# An antibody Fv against a DUF4177 protein

The starting design is an antibody Fv whose heavy chain (HC) and light chain (LC) close around a loop of a DUF4177 domain-containing protein from Bacteroidota.

Target: MKRFEYKTVKVEPKGFWQTKLDPEELDKILNALGQEGWELVGMQDLAVSGTSWTFHYTFKRTLN

Starting design: VH: EVQLVESGGGLVQPGGSLRLSCATSGYTFDDSDIHWVRQAPGKGLEWVASIEVEFSVPNYNQRFKGRFTISLDKSKRTAYLQMNSLRAEDTAVYYCASTTDRDGPYWGQGTLVTVSS VL: DIQMTQSPSSLSASVGDRVTITCRASQSLYAYGKNLLHWYQQKPGKAPKVLISYASRLQSGVPSRFSGSGSGTDFTLTISSLQPEDFATYYCQHVLSKPPTFGQGTKVEIK

Predicted structure:
Amino acid sequence: MKRFEYKTVKVEPKGFWQTKLDPEELDKILNALGQEGWELVGMQDLAVSGTSWTFHYTFKRTLN
Amino acid sequence: EVQLVESGGGLVQPGGSLRLSCATSGYTFDDSDIHWVRQAPGKGLEWVASIEVEFSVPNYNQRFKGRFTISLDKSKRTAYLQMNSLRAEDTAVYYCASTTDRDGPYWGQGTLVTVSS
Amino acid sequence: DIQMTQSPSSLSASVGDRVTITCRASQSLYAYGKNLLHWYQQKPGKAPKVLISYASRLQSGVPSRFSGSGSGTDFTLTISSLQPEDFATYYCQHVLSKPPTFGQGTKVEIK
């Protein structure tokens, strides 16, 4: 019987000098989590009145 | 109070190496990006590199890729710029700066790097 | 890379004069409902200071004689009545993408 743990991370452009999430930067973040055994299972964005972009990435990992 | 303090600048011969440090305090380090910006004497501002602190993700100005490497020591709340194969045109004041969603940019005082025979 | 071109490279003006500095980007900086451009003032020996964010938003503590305008590719910083303490170099910067490049600067000298 397989059991899973879940982790949701907020990924957003940080600060005054970066307002666009670069695909290469996103890949590096996802790969860092992947090296720790996390598998991406979903993504959800949140847009609030044109002020910032926030993305929630939800991962799962097998419990042993 | 937010503080950034650069160090490690100095005189170095062409072809040499130097490591700059940016020690930070007064804010949540993991919430920030740390940037290096340089300014040659009498010249304008040039963005060099940044690192997203939480996941240790570096970004480079393509002009410097392969010679300069940005890194972190989170236990010391410090970012580094390793500069290799230095040339006279790398002579500049090097600033570090920190940005977050709510705050910044906050700048250090700058550290002078002089590349000269 | 996005090129940022400032004009003029330098100027001399008298106290009380209206000064305008322009900045042109090689592509539109309008994204996410904003113009992704900042204006900085730098005095000799000091780090830059933000004056105007997102083309037109005056930063806290910045005198109201400073204003920013423009959209897309063309932007203007205006000092409505130049003061002696406004002697400095002014930079625009885009923050649309990496590298977040600066204009080459405009040096303002007081006659």

Numbering is sequential along each chain. Target W17 sits between HC and LC, with target F16 beside it. HC E52 and E54 form salt bridges with target K14, while HC F55 and V57 rest against the helix carrying target I29. Nothing here is measured in a lab: every structure and outcome is a computed prediction.

## The helix contact and the rim of the cleft

Judge the variant with HC V to W at position 57 and A to W at 97: does predicted binding drop?

Yes, it drops. V57 lies against target K28 and I29, and A97 grazes target W17. The tryptophans may crowd these sites, but the model finds no reliable placement.

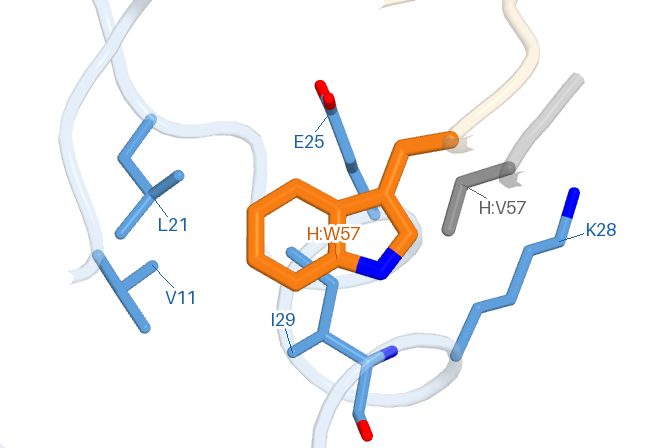
HC V57W overlaid on the earlier pose near target K28 and I29, with the old side chain gray, the new orange and target residues blue. In every panel, a dashed line is a polar contact in that particular model; a bond that most other predictions lack is treated as absent in the text.

True or false: HC V to Y at position 57 with LC H to W at 38 changes predicted binding very little.

False; it deteriorates, and the pose is again uncertain. H38 hydrogen-bonds to the backbone of target F16, a bond that bulkier tryptophan might disrupt.

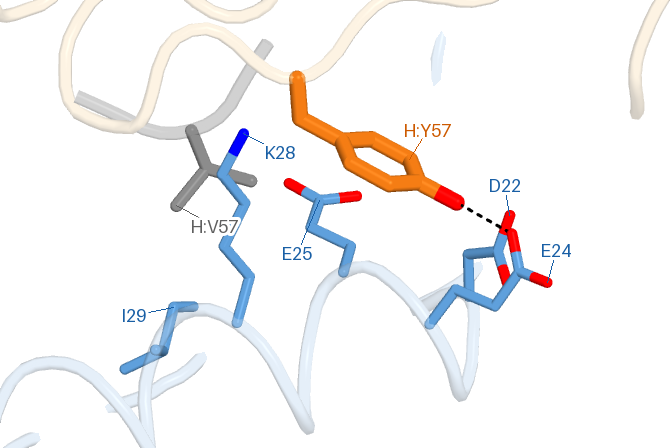
HC V57Y near target E25, K28 and I29.

True or false: with HC E to D at position 54 and P to Y at 105, plus LC K to H at 98, predicted binding is weaker.

True. The replacements may disturb E54's salt bridge to target K14, K98's to target E25, or P105's fit against target F16 and W17. No dependable pose shows which.

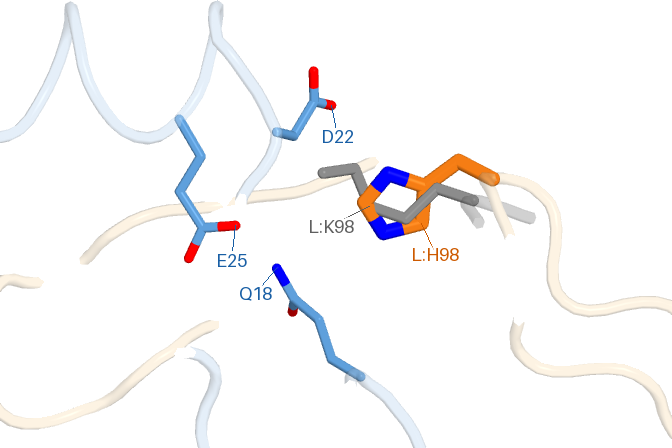
LC K98H overlaid on the earlier pose near target Q18, D22 and E25.

Would HC D to G at position 31 with LC S to L at 53 help or hurt?

Neither, really, in the prediction. Position 31 still only brushes target K14. Leucine meets target F16 as serine does, and LC Y54 gains contact with that ring while HC P105 and LC V50 lose it.

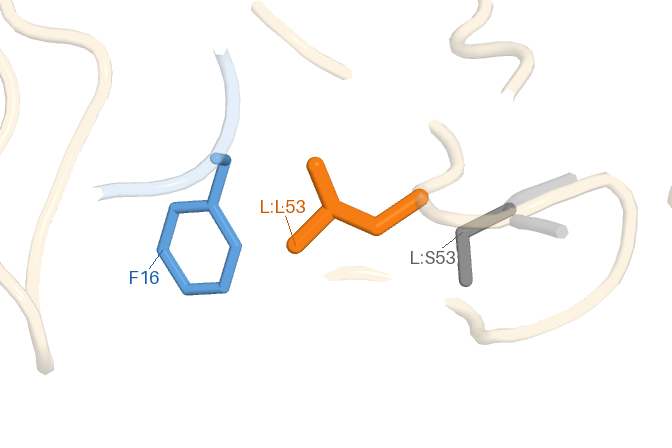
LC S53L beside target F16.

Is HC D to G at position 101 with LC V to I at 95 predicted to improve on the running best?

No, it is roughly equal. Glycine removes an acid near target E12 but also a hydrogen bond to target G15, perhaps an even trade. Isoleucine keeps contact with target W17 and swaps a backbone bond to target T19 for packing. The starting design remains the running best.

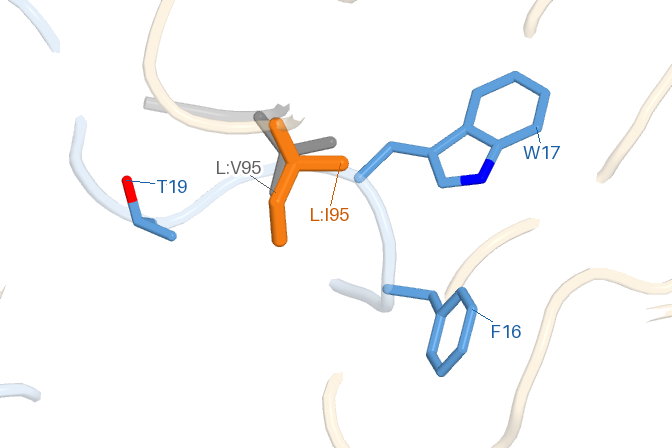
LC V95I near target F16, W17 and T19.

## CDR-H1, CDR-H2 and the target's charged edge

Is HC D to R at position 33 with E to Y at 52 an improvement or a regression?

A large predicted improvement, and both carry forward. D33 hardly reaches the target, whereas long, positive R33 forms a salt bridge with target E25 and hydrogen-bonds to target Q18 and the P13 backbone. Y52 bonds to target E12's backbone and lies against target E12, K14 and L21. Together these apparently outweigh the lost salt bridges to target K14.

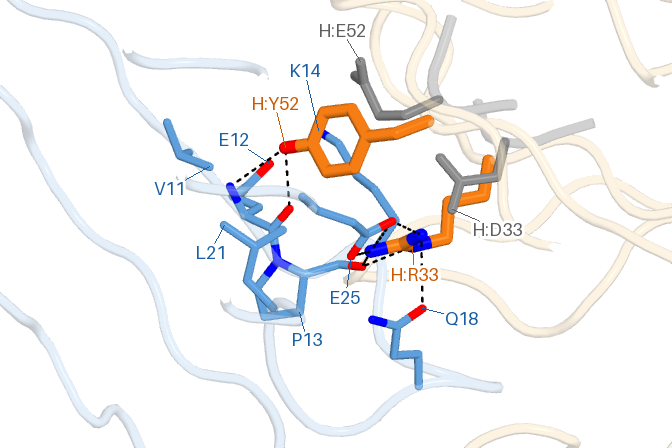
HC E52Y and D33R among target E12, P13, K14, Q18 and E25.

Judge HC F to L at position 55 with LC K to R at 34: does predicted binding drop?

Yes, it drops. Leucine still meets target I29, though with less surface than a ring offers. Arginine loses lysine's backbone bond to target G50 and only skims target T51.

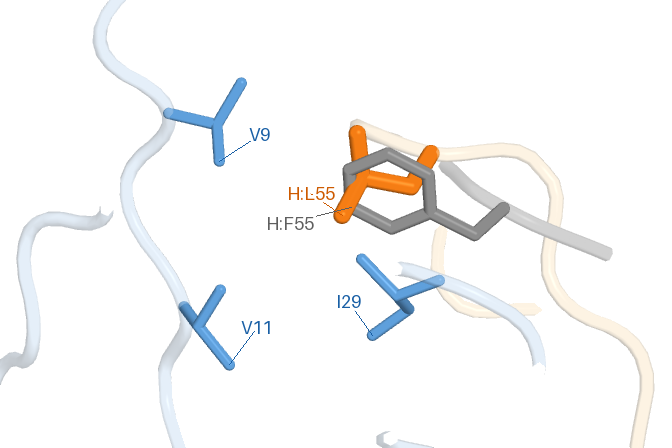
HC F55L near target V9, V11 and I29.

True or false: HC R to L at position 33 with LC L to Y at 36 changes predicted binding very little.

False; it deteriorates sharply, leaving no trustworthy pose. Leucine cannot make arginine's polar bonds, and tyrosine may be too large beside target T19.

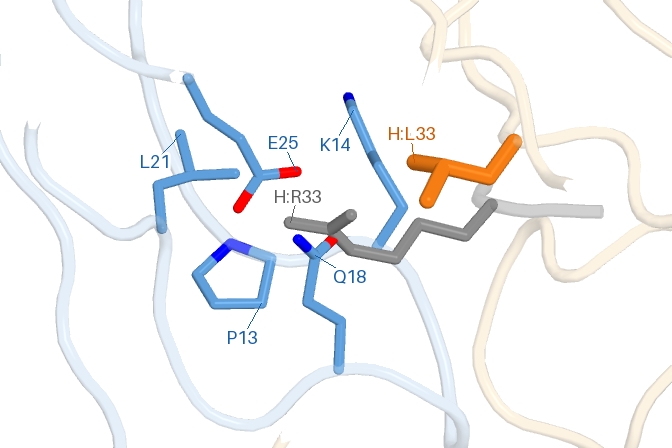
HC R33L near target P13, Q18 and E25.

True or false: with HC D to Y at position 30 and V to Y at 57, predicted binding is weaker.

True. Y30 loses a faint contact with target K14. Y57 adds target E24 to valine's partners, but HC Y52 leaves target E12 and HC N59 leaves target E25, suggesting that the ring unsettles its neighbors.

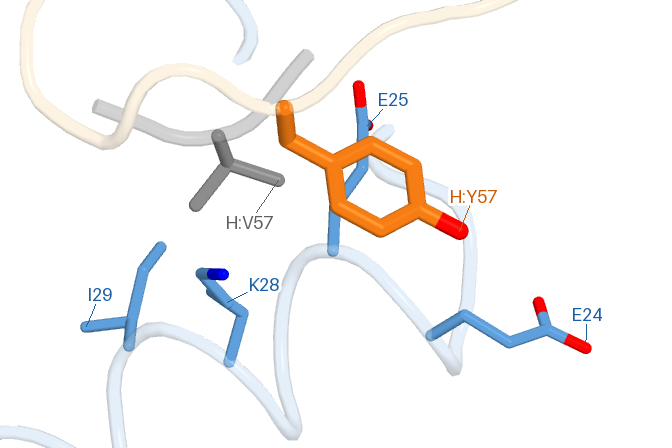
HC V57Y against target E24, E25 and K28.

Would HC Y to D at position 52 with D to E at 103 help or hurt?

Hurt, the model predicts. D52 pairs with target K14, but sacrifices tyrosine's packing and backbone bond and brings negative charge near target E25. E103 finds no lasting partner.

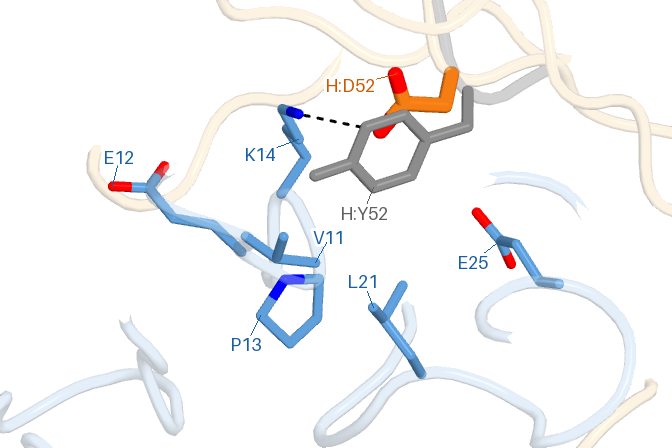
HC Y52D near target E12, K14 and E25.

## CDR-H3 and the surrounding loops

Is HC F to V at position 55, T to E at 99 and D to V at 101 predicted to be an improvement?

No, it is a large step backward. V55 still touches target I29, but V101 loses backbone bonds to target K14 and G15. E99 bonds to the target backbone yet places a charge beside target W17, plausibly at a cost. HC R33 also loses hydrogen bonds.

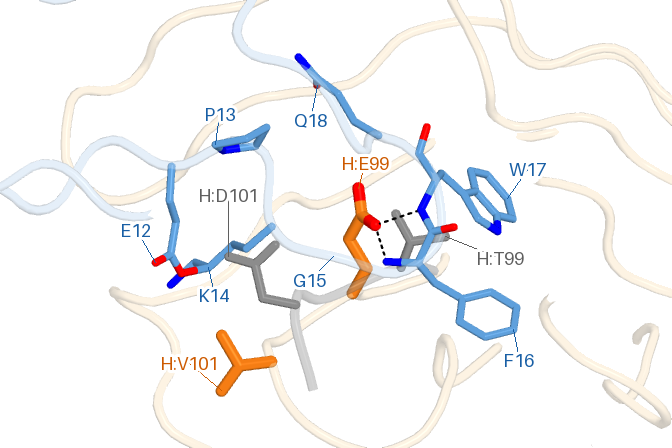
HC D101V and T99E along target E12 to Q18.

Is HC R to Y at position 33, T to G at 100 and D to E at 101, with LC V to M at 95, an improvement or a regression?

A predicted regression. Y33 hydrogen-bonds to target Q18 and E25 but cannot form a salt bridge. E101 trades backbone bonds for a salt bridge to target K10, still near acidic target E12. G100 remains peripheral, and M95 adds packing with target T19.

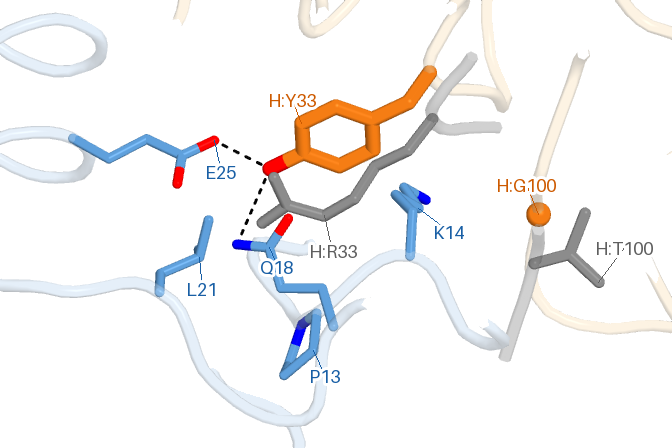
HC R33Y and T100G, with target K14, Q18 and E25.

Judge HC F to V at position 55 and G to I at 104, with LC K to D at 34: does predicted binding drop?

Yes, steeply. V55 reaches target L33 and D34 pairs with target K14, while I104 makes no stable contact. HC R33 and Y52 lose their bonds to the target backbone, which may matter more.

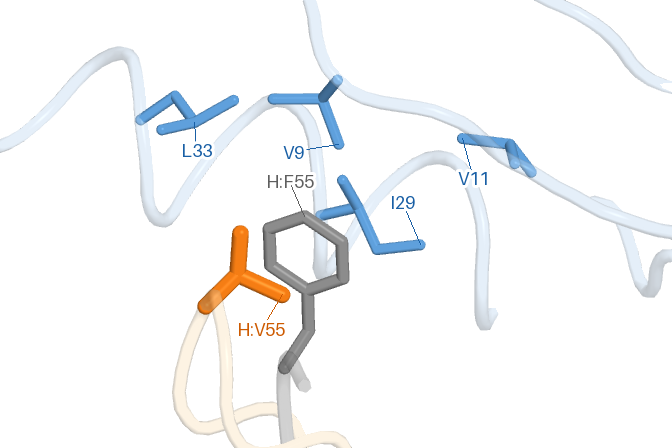
HC F55V near target I29 and L33.

True or false: HC F to M at position 55 with T to N at 99 changes predicted binding very little.

False; it deteriorates greatly. M55 touches target I29 and L33. Polar N99 hydrogen-bonds to target W17 but gives up threonine's packing on target F16 and W17, and HC R33 and Y52 again lose hydrogen bonds.

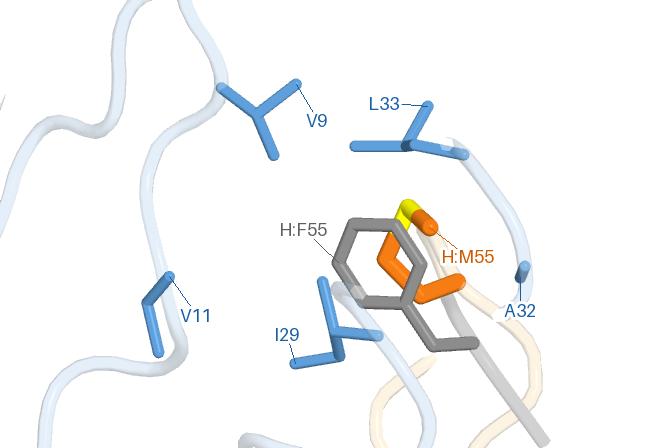
HC F55M near target I29, A32 and L33.

True or false: with HC T to F at position 100, plus LC L to A at 36 and P to L at 100, predicted binding is weaker.

False; it is tighter, and all three carry forward. LC L100 presses against target W17, which proline only grazes, a plausible source of the gain. Small A36 retains contact with target T19, while HC F100 has no consistent partner.

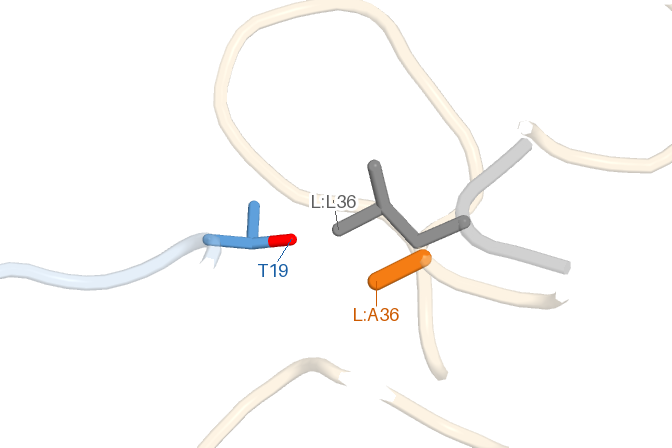
LC L36A beside target T19.

Would HC R to N at position 33, Y to V at 52, V to M at 57 and T to H at 99 help or hurt?

Hurt badly, by prediction. Shorter N33 and V52 lose their bonds to target E12's backbone, and the salt bridge to target E25 disappears. M57 adds contact with target E24, and H99 still meets target W17.

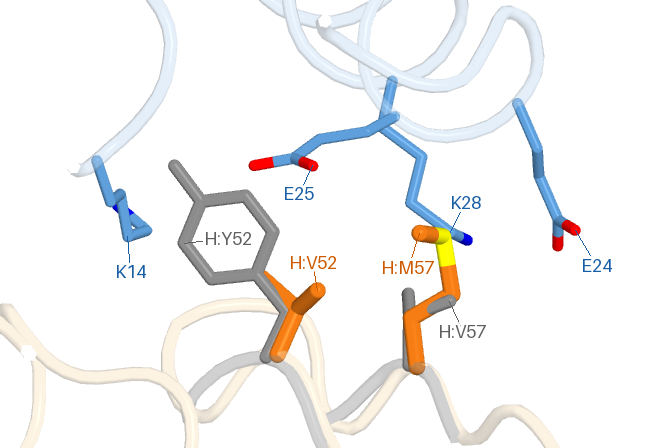
HC V57M and Y52V near target E24, E25 and K28, with the old binder overlaid on the new pose.

Is HC N to K at position 59, F to S at 100, D to S at 101 and P to A at 105 predicted to be an improvement?

Yes, and all four are kept. K59 exchanges a hydrogen bond to target E25 for salt bridges with target D22 and E24. S100 bonds backbone to backbone with target F16, S101 removes an acid while touching the target only lightly, and A105 preserves packing on target F16 and W17. Their separate contributions are unknown.

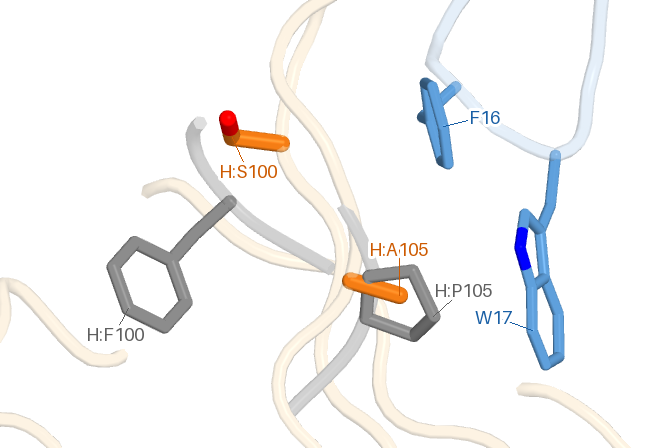
HC P105A and F100S beside target F16 and W17.

## The interface as a whole

This variant is the overall best, predicted to bind far better than the start, with a confidently modelled interface.

Final design: VH: EVQLVESGGGLVQPGGSLRLSCATSGYTFDDSRIHWVRQAPGKGLEWVASIYVEFSVPKYNQRFKGRFTISLDKSKRTAYLQMNSLRAEDTAVYYCASTSSRDGAYWGQGTLVTVSS VL: DIQMTQSPSSLSASVGDRVTITCRASQSLYAYGKNALHWYQQKPGKAPKVLISYASRLQSGVPSRFSGSGSGTDFTLTISSLQPEDFATYYCQHVLSKPLTFGQGTKVEIK

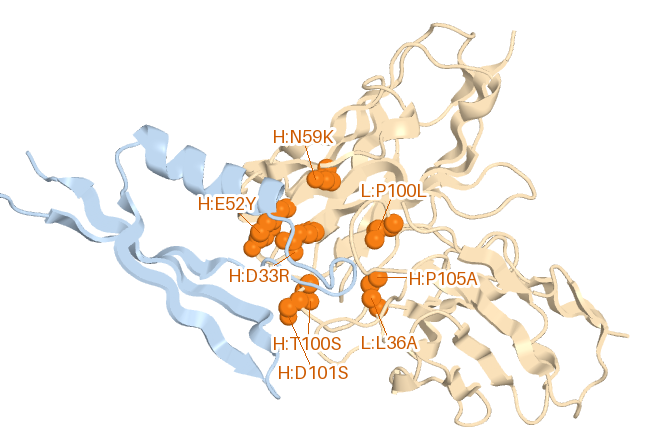
The final complex, with the target pale blue, the binder pale orange and changed side chains as orange spheres.

Because replacements always come in groups, lessons about single positions are inferences. The predictions favor a snug cleft around target F16 and W17, with small HC A97, T99 and A105, hydrophobic LC V95 and L100, and hydrogen bonds from LC H38 and Y40. They favor positive side chains at HC 33 and 59 for target D22, E24 and E25, and tyrosine at HC 52 to reach target E12's backbone. Aromatic HC F55 suits target V9, V11 and I29, with compact HC V57 against the helix.

The predictions argue against large rings at HC 57, 97 and 105 or LC 36 and 38, against an acid at HC 52, and against replacing HC R33, F55 or T99.